# Side-chain substitutions in a minibinder against a DNA breaking-rejoining enzyme

The target was a protein of the DNA breaking-rejoining enzyme family from Pseudomonadota, possibly a single domain, and the binder had 70 residues.

Target sequence: MCQDLDDEPRWLIGLISDSGMRLAEAAGLTKDDVVLNDKFPHINLRPHPWRQLKTQSSARIVPLVGVSLWAAQRAVAVSTNAFLFPKYCDEQECKANSASAALNKWMSPRVPKGCVVHSFRHSLRDRLRAIECPRDIVDRLGGWTVDGIGEAYGNGYPIHVLHKWMEAIA

Starting binder: MSLAEIMREFYREAREFARRGGIGGATSFVKEFFDRRVRRYFDLSPEEYERLYRTFRMRALVWRLVGRPR

Co-folded model of the target and the binder:
């Protein structure tokens, strides 16, 4: 039985491209983190024993729009267990460094020099800024820490607001 | 028309392009839009121009790399 060797890199890249998640954040997801049957499809990004998050502000609601919604649907449909990307994650560990190396190697002949997986996260921030998305919403969407102090507060933004801004750039 | 309004227009047109099954030609679409709608109307620094143009190019690459159903 042959596995389609390119499916997980495609869906992982697609997921990151319109969500702005860090690679480790995306690679460590479970299907339970992904909410597709909802008016506002999204990911509940949260720490797990096999993958912690970089900062407190990294835990967040990630709207699923555009390519990332499609990639999430495909990844859920093809995954054989509880993990969204079984090749890179199990209950013991998330192999984020291996996933990063594999994806960058896969991308290298297909993209301009200097373009790496992390470039998609920077591109998302630039896309939001280009339509004058307020800084605090940009930071909330990407889980960015501005100068080490969290600007995000416990109340957060309603998902329909976050979704609206993400749809504008999808 | 502000740059922000033009960028919203780009994303809207890109969605319509994708809906019509336009995976082929995505790079040309981005380049043509950027050259026609952005460069002519705004006096951007070289750094700003490159950043915005690279953002457009990244969109085209994503569509080519990942594929999208019609």
């Amino acid at each position: 039985m042959c596995q389609d060797l390119d499916d997980e890199p495609r869906w992982l890249i697609g997921l990151i491209s319109d969500s702005g998640m860090r690679l480790a954040e995306a690679a460590g997801l479970t299907k339970d983190d992904v909410v597709l049957n909802d008016k506002f499809p999204h990911i509940n990004l949260r720490p797990h024993p096999w993958r912690q998050l970089k900062t407190q502000s990294s835990a967040r609601i990630v709207p699923l729009v555009g390519v990332s919604l499609w990639a999430a649907q495909r990844a859920v449909a093809v995954s054989t267990n509880a993990f969204l990307f079984p090749k890179y994650c199990d209950e013991q560990e998330c192999k984020a460094n291996s996933a990063s190396a594999a994806l960058n190697k896969w991308m290298s002949p297909r993209v301009p020099k200097g373009c790496v997986v992390h470039s998609f996260r920077h591109s998302l921030r630039d896309r939001l800024r280009a339509i004058e998305c307020p800084r605090d919403i940009v930071d909330r969407l990407g889980g960015w820490t501005v100068d080490g102090i969290g600007e995000a507060y416990g109340n957060g933004y309603p998902i329909h607001v976050l979704h609206k801004w993400m749809e504008a750039i999808a | 028309m502000s740059l922000a309004e033009i960028m919203r227009e780009f994303y809207r047109e890109a969605r319509e392009f994708a809906r019509r099954g336009g995976i082929g030609g995505a790079t040309s679409f981005v380049k043509e839009f950027f050259d026609r709608r952005v460069r002519r109307y705004f006096d951007l620094s070289p750094e700003e121009y490159e950043r915005l143009y690279r953002t457009f190019r990244m969109r085209a690459l994503v569509w080519r790399l990942v594929g999208r159903p019609r």

The site was mostly helical. Binder helix 1 lay against target A130, I131 and the end of the target chain. Binder helix 3 ran from target D126 and R127, past D18 and F120, to W106 and W70.

All structures and effects on binding here were computed, so they are plausible estimates that no experiment has checked. Each mutant was made from the incumbent, the best design up to that point, and compared with it. Position numbers refer to the binder.

## Mutant 1: Y to L at position 11, G to Y at 67, R to V at 68

Predicted affinity was lower. In helix 1, Y11 had rested against target R127, I131, A168 and I169, whereas the smaller leucine found no lasting partner. The binder adopted a different pose, with loop residues Y67 and V68 meeting target R127 and S123. Losing the aromatic ring may have loosened helix 1, although any of the substitutions could have moved the binder.

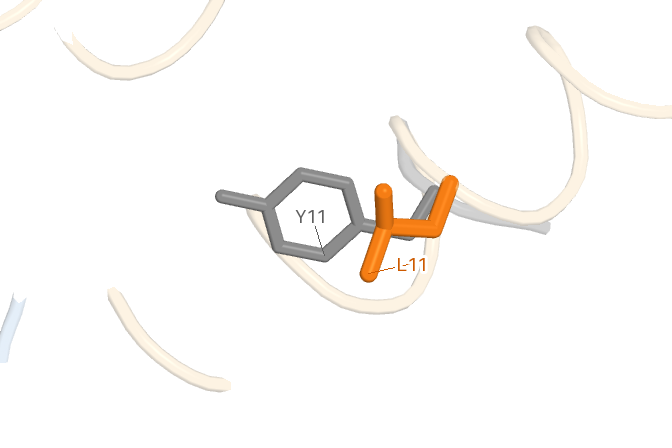
Y to L at position 11, with the old binder laid onto the new pose and no target residue near enough to draw; close-ups show old side chains gray, new ones orange and target residues blue. Each close-up shows one of several predicted models, with close polar atoms joined by dashes; the text counts only contacts that most of the models share.

## Mutant 2: A to Y at position 4, R to Y at 51, R to Y at 68

This mutant scored below the incumbent. Binder Y68 spread over target G66, V67 and W70, Y51 hydrogen-bonded to the backbone of target D126, and Y4 traded target E132 for A168. However, binder R8 and Y11 both lost target I131, suggesting that the new rings gained contacts at the expense of existing ones.

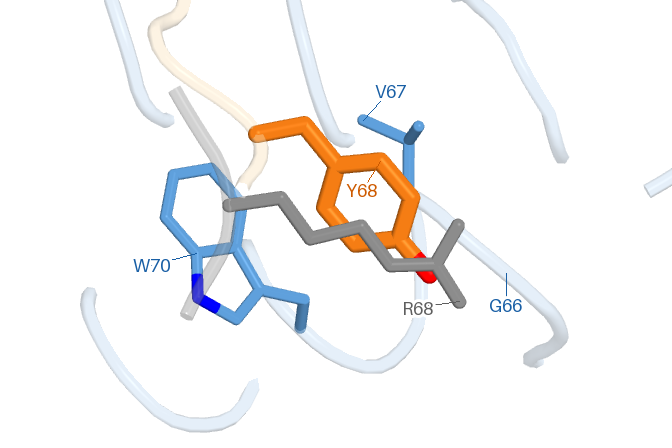
R to Y at position 68, with target G66, V67 and W70.

## Mutant 3: R to F at position 8, L to V at 65, G to I at 67

Predicted binding was weaker. Binder F8 kept the contact with target I131, and I67 met target V67. In helix 3, L65 had reached target W106, R110 and V111, but the shorter valine reached only W106. That loss may have outweighed gains elsewhere, including a salt bridge from binder R51 to target D126.

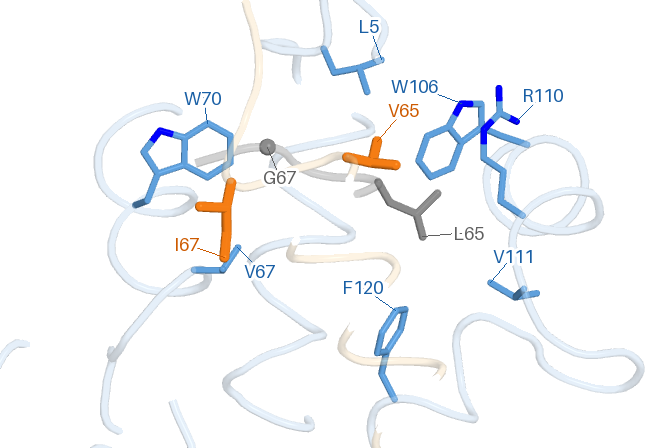
L to V at position 65 and G to I at 67, with target residues including V67, W106, R110 and V111.

## Mutant 4: R to E at position 59

The substitution was predicted to be very harmful. In helix 3, R59 had formed a salt bridge with target D18 and a hydrogen bond to the backbone of target A170, despite lying near the like charge of target R127. The mutant could not be placed reliably. Glutamate presumably removed both interactions and repelled D18.

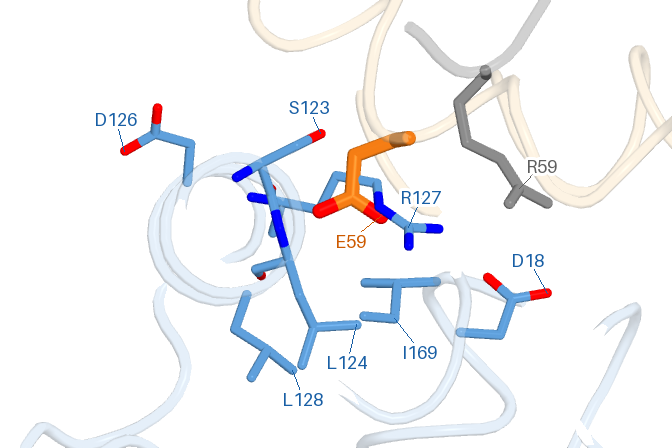
R to E at position 59, laid onto the earlier pose, with target residues including D18, D126 and R127.

## Mutant 5: A to T at position 4

Predicted affinity was lower. Like alanine, threonine touched target I131, and it added a hydrogen bond to target E132, but binder M7 lost target A130. The branched side chain may have nudged helix 1 away, at a cost the hydrogen bond did not repay.

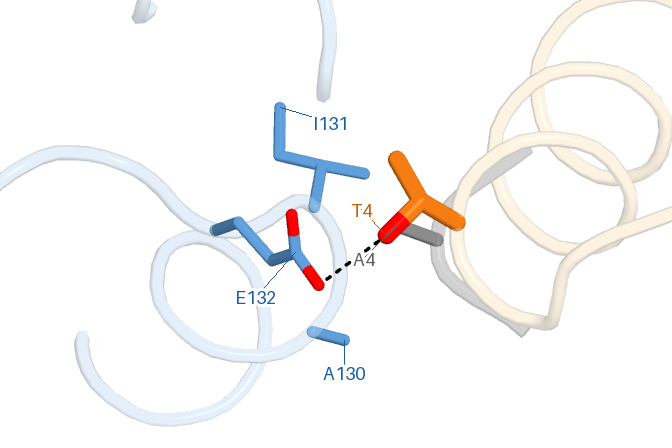
A to T at position 4, with target A130, I131 and E132.

## Mutant 6: M to L at position 58, R to D at 59, P to E at 69

The mutant scored far below the incumbent, and its placement was uncertain. Binder M58 had contacted target S119, F120 and S123, and P69 had contacted target W70. Another acid in place of R59 was the likeliest cause, so the result said little about leucine at 58.

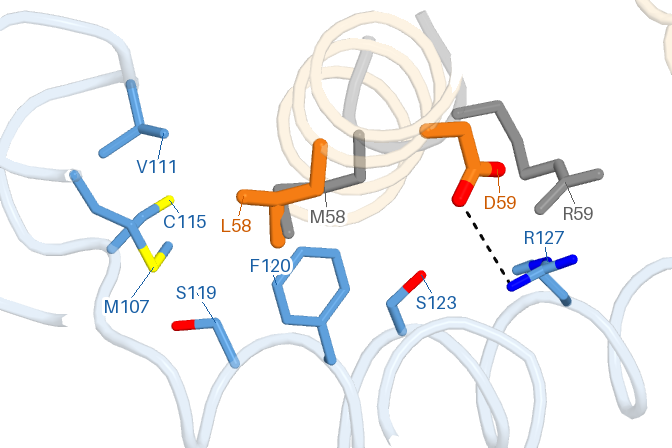
M to L at position 58 and R to D at 59, with target residues including S119, F120, S123 and R127.

## Mutant 7: A to L at position 4, Y to V at 11, M to E at 58

Predicted binding was weaker, and no dependable arrangement emerged. Leucine added bulk beside target I131, valine removed the ring lying against target R127, and glutamate introduced a charge where methionine had met target F120. Any of these might have been responsible.

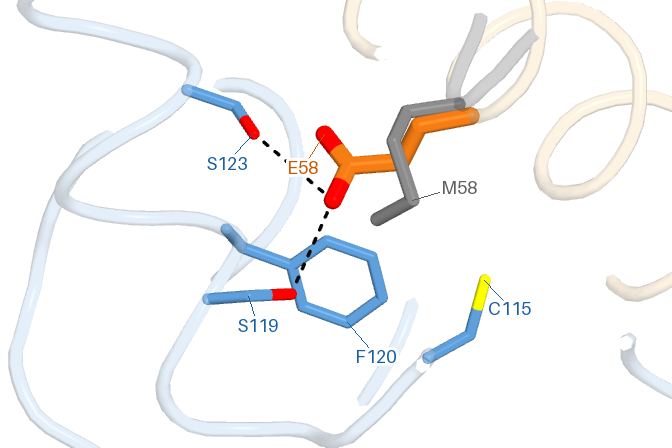
M to E at position 58, with target C115, S119, F120 and S123.

## Mutant 8: M to L at position 7, M to F at 58, V to A at 66

Predicted affinity was much lower, with no trustworthy model of the complex. Binder M7 had touched target A130, and V66 had covered target V67 and W70. Alanine may have left that greasy patch exposed, or the rigid phenylalanine may have fitted poorly beside target F120.

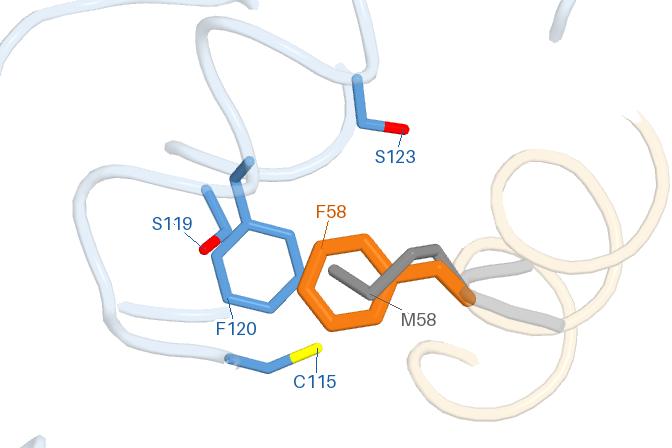
M to F at position 58, with target C115, S119, F120 and S123.

## Mutant 9: R to E at position 59, V to R at 66, R to E at 68

These substitutions were predicted to be harmful, and the binder's location was again unresolved. They reversed the charge facing target D18, placed a charge by target V67 and W70, and altered a loop residue that had only grazed target G66. Why the drop was smaller than with E59 alone remained unclear.

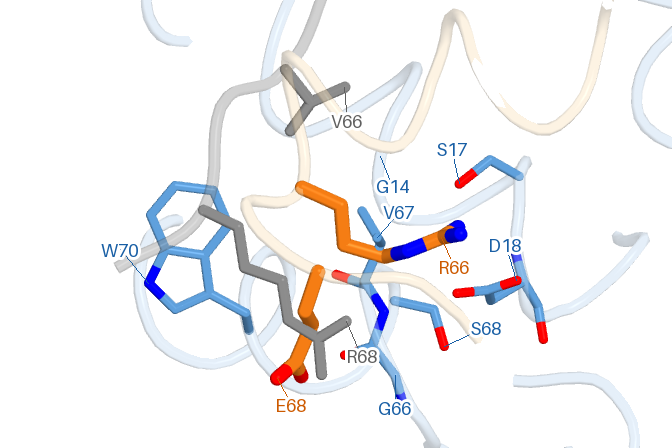
V to R at position 66 and R to E at 68, laid onto the earlier pose, with target residues including G66, V67 and W70.

## Mutant 10: T to K at position 27

Predicted binding was stronger, and this mutant became the incumbent. Neither threonine nor lysine at this helix 2 position held a contact with the target, so the contacts offered no direct explanation. In helix 3, binder R54 and R57 gained target P112, and R54 hydrogen-bonded to the backbone of target K113. Binder M58 now lay against target V111, C115, S119 and F120, while L61 had left target P112 and lay against W106 and R110. Later mutants all carried K27.

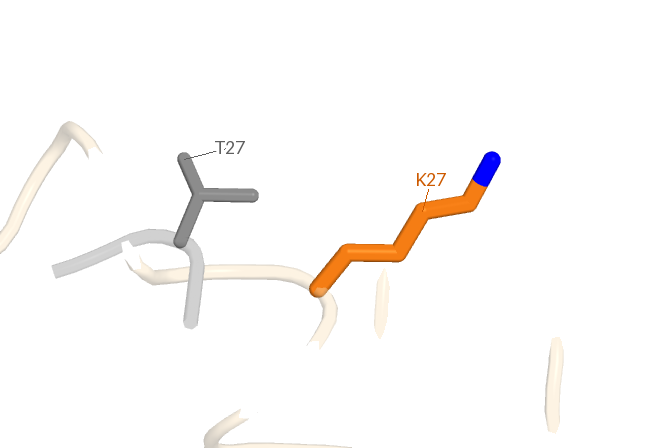
T to K at position 27, with the old binder laid onto the new pose and no target residue near enough to draw.

## Mutant 11: R to D at position 59

Predicted affinity was far lower. Aspartate only brushed target F120, S123 and R127, and the links to target D18 and A170 disappeared. Both acids had now been tested alone here, suggesting that pairing with D18 and A170 mattered more than relieving repulsion from R127.

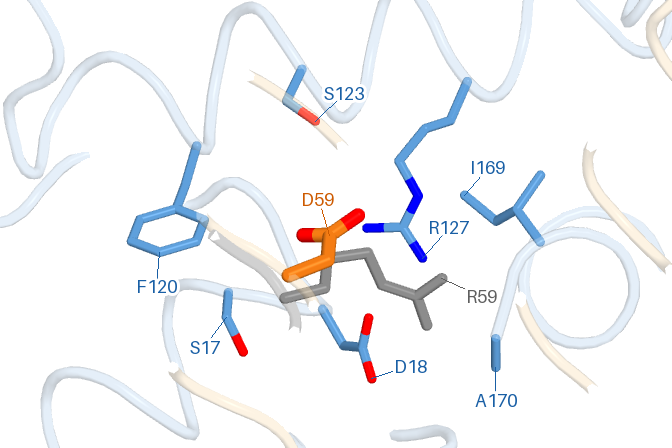
R to D at position 59, with target residues including D18, R127 and A170.

## Mutant 12: R to F at position 51, L to M at 61, L to M at 65

This mutant scored below the incumbent. Binder F51 lay against target D126 and A130 but could not keep the salt bridge that R51 made with D126 in the incumbent. Binder M61 exchanged target W106 for V111 and F120, while M65 exchanged target L5 and R10 for I13. Binder R54 also lost target P112 and K113. The missing polar interactions were a plausible cause.

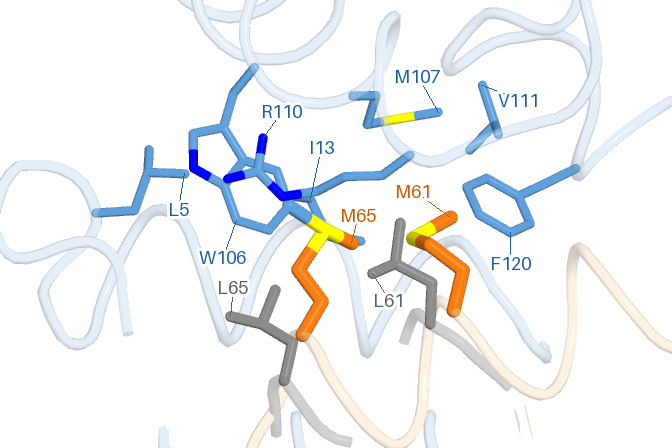
L to M at positions 61 and 65, with target residues including I13, W106, R110, V111 and F120.

## Mutant 13: M to A at position 58

Shortening this side chain was predicted to be harmful. Methionine had filled the space among target V111, C115, S119 and F120, whereas alanine merely skimmed target S123. The pose shifted, and binder R54 and R57 lost target P112. Nonpolar bulk here apparently helped seat helix 3.

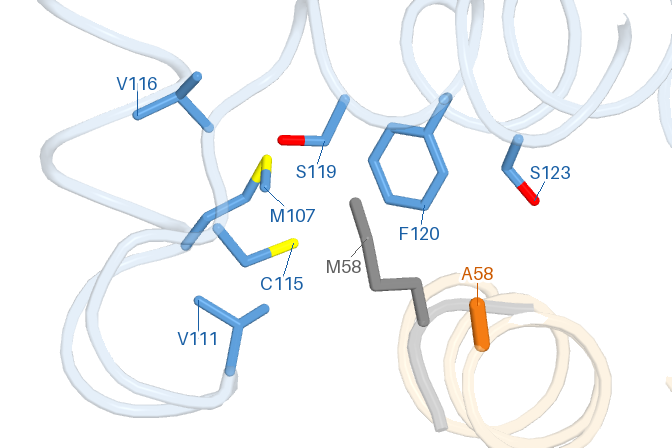
M to A at position 58, with target residues including V111, C115, S119, F120 and S123.

## Mutant 14: L to M at position 65

The exchange was predicted to be harmless, with essentially no change, and the incumbent stayed. Of leucine's partners, target L5, R10 and W106, methionine kept only R10. New contacts from binder R15, T55 and F56 may have compensated. This suggested that the loss in mutant 12 involved position 51 or 61.

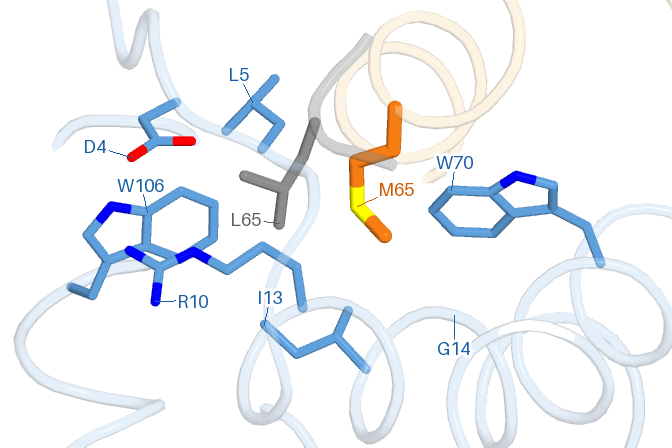
L to M at position 65, with target residues including L5, R10 and W106.

## Mutant 15: R to Y at position 57, L to E at 61, V to D at 62

Predicted binding was much weaker, and the complex could not be modelled with confidence. Binder R57 had touched target P112, L61 had met target W106 and R110, and V62 had met target I13, S17 and F120. Burying carboxylates against this largely nonpolar surface would strip away their water, a likely source of the penalty.

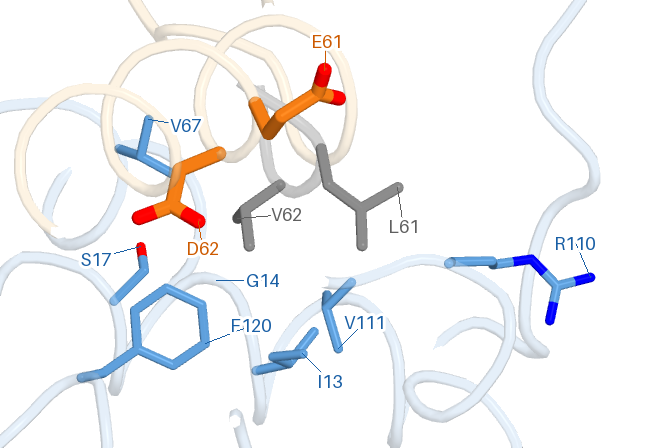
L to E at position 61 and V to D at 62, laid onto the earlier pose, with target residues including I13, S17, R110 and F120.

## Mutant 16: M to L at position 58, L to D at 61, R to Y at 64

Predicted affinity was lower. Binder L58 preserved all of methionine's contacts, and neither residue at 64 engaged the target. Binder D61 touched only target V111, giving up W106 and R110, which made the short, charged aspartate the main suspect.

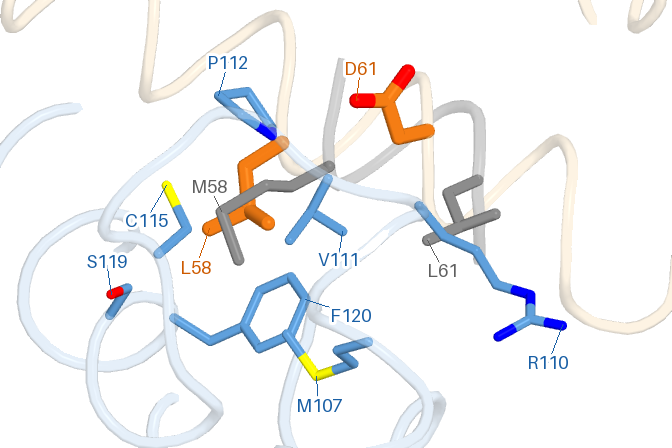
M to L at position 58 and L to D at 61, with target residues including R110, V111, C115 and F120.

## Mutant 17: M to F at position 7, R to Y at 57, M to S at 58

The mutant scored far below the incumbent. Binder F7 met target I131 instead of A130, and Y57 kept target P112. Binder S58 made only glancing contact with target F120 and S123, and the pose shifted. This resembled the alanine mutant, although the new rings may have added to the loss.

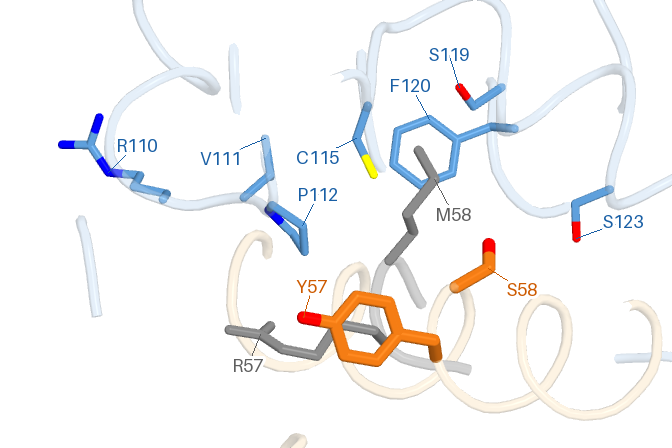
R to Y at position 57 and M to S at 58, with target residues including P112, F120 and S123.

## Mutant 18: M to L at position 58, L to W at 61, P to A at 69

Predicted binding was much stronger, and this mutant became the incumbent. Binder W61 retained target W106 and R110, added I13, V111 and F120, and hydrogen-bonded to the backbone of R110. Tryptophan suits such a surface because its broad nonpolar ring also carries a hydrogen-bond donor. Binder L58 again matched methionine's contacts, while A69, replacing a proline that had no lasting contact, just grazed target G66 and V67. The tryptophan was the likeliest contributor, but it was never tested alone.

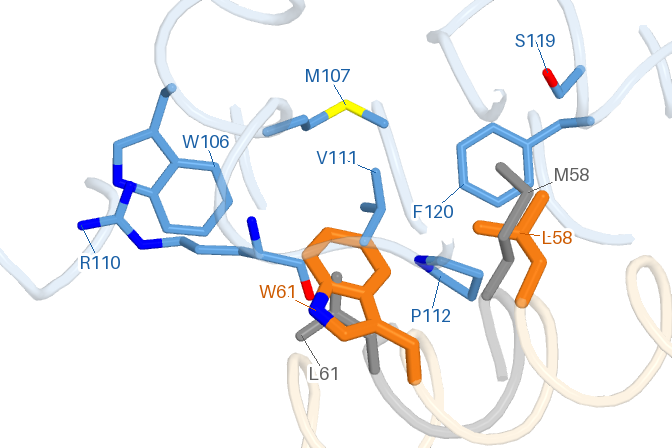
M to L at position 58 and L to W at 61, with target residues including W106, R110, V111 and F120.

## The resulting design

Mutant 18 was the best overall, carrying K27, L58, W61 and A69. Its predicted affinity was far higher than that of the starting binder, and its interface was modelled with confidence.

Final binder: MSLAEIMREFYREAREFARRGGIGGAKSFVKEFFDRRVRRYFDLSPEEYERLYRTFRLRAWVWRLVGRAR

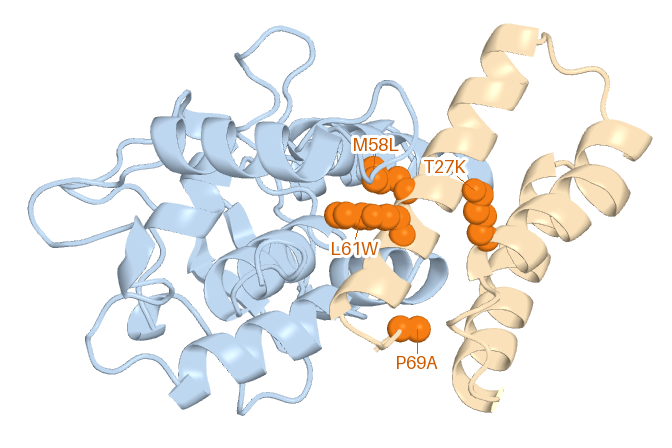
The final complex, with the target pale blue, the binder pale orange and side chains that differ from the start as orange spheres.

## What this target wants from a binder

The predictions favored arginine at position 59, paired with target D18 and the backbone of A170, and methionine or leucine at 58, against target V111, C115 and F120. The best design also placed tryptophan at 61, spanning target I13, W106 and F120. Nonpolar residues continued along helix 3, with valines at 62 and 66 and either leucine or methionine at 65.

In helix 1, alanine at 4 was preferred to threonine, and tyrosine at 11 lay against target R127 and I131, though its replacements were tested only in combinations. Lysine at 27 was predicted to help without touching the target.

The predictions argued most clearly against an acid at 59 or a very small residue at 58. Less directly, they disfavored acids at 58, 61 and 62, and added bulk that gained contacts while displacing established ones.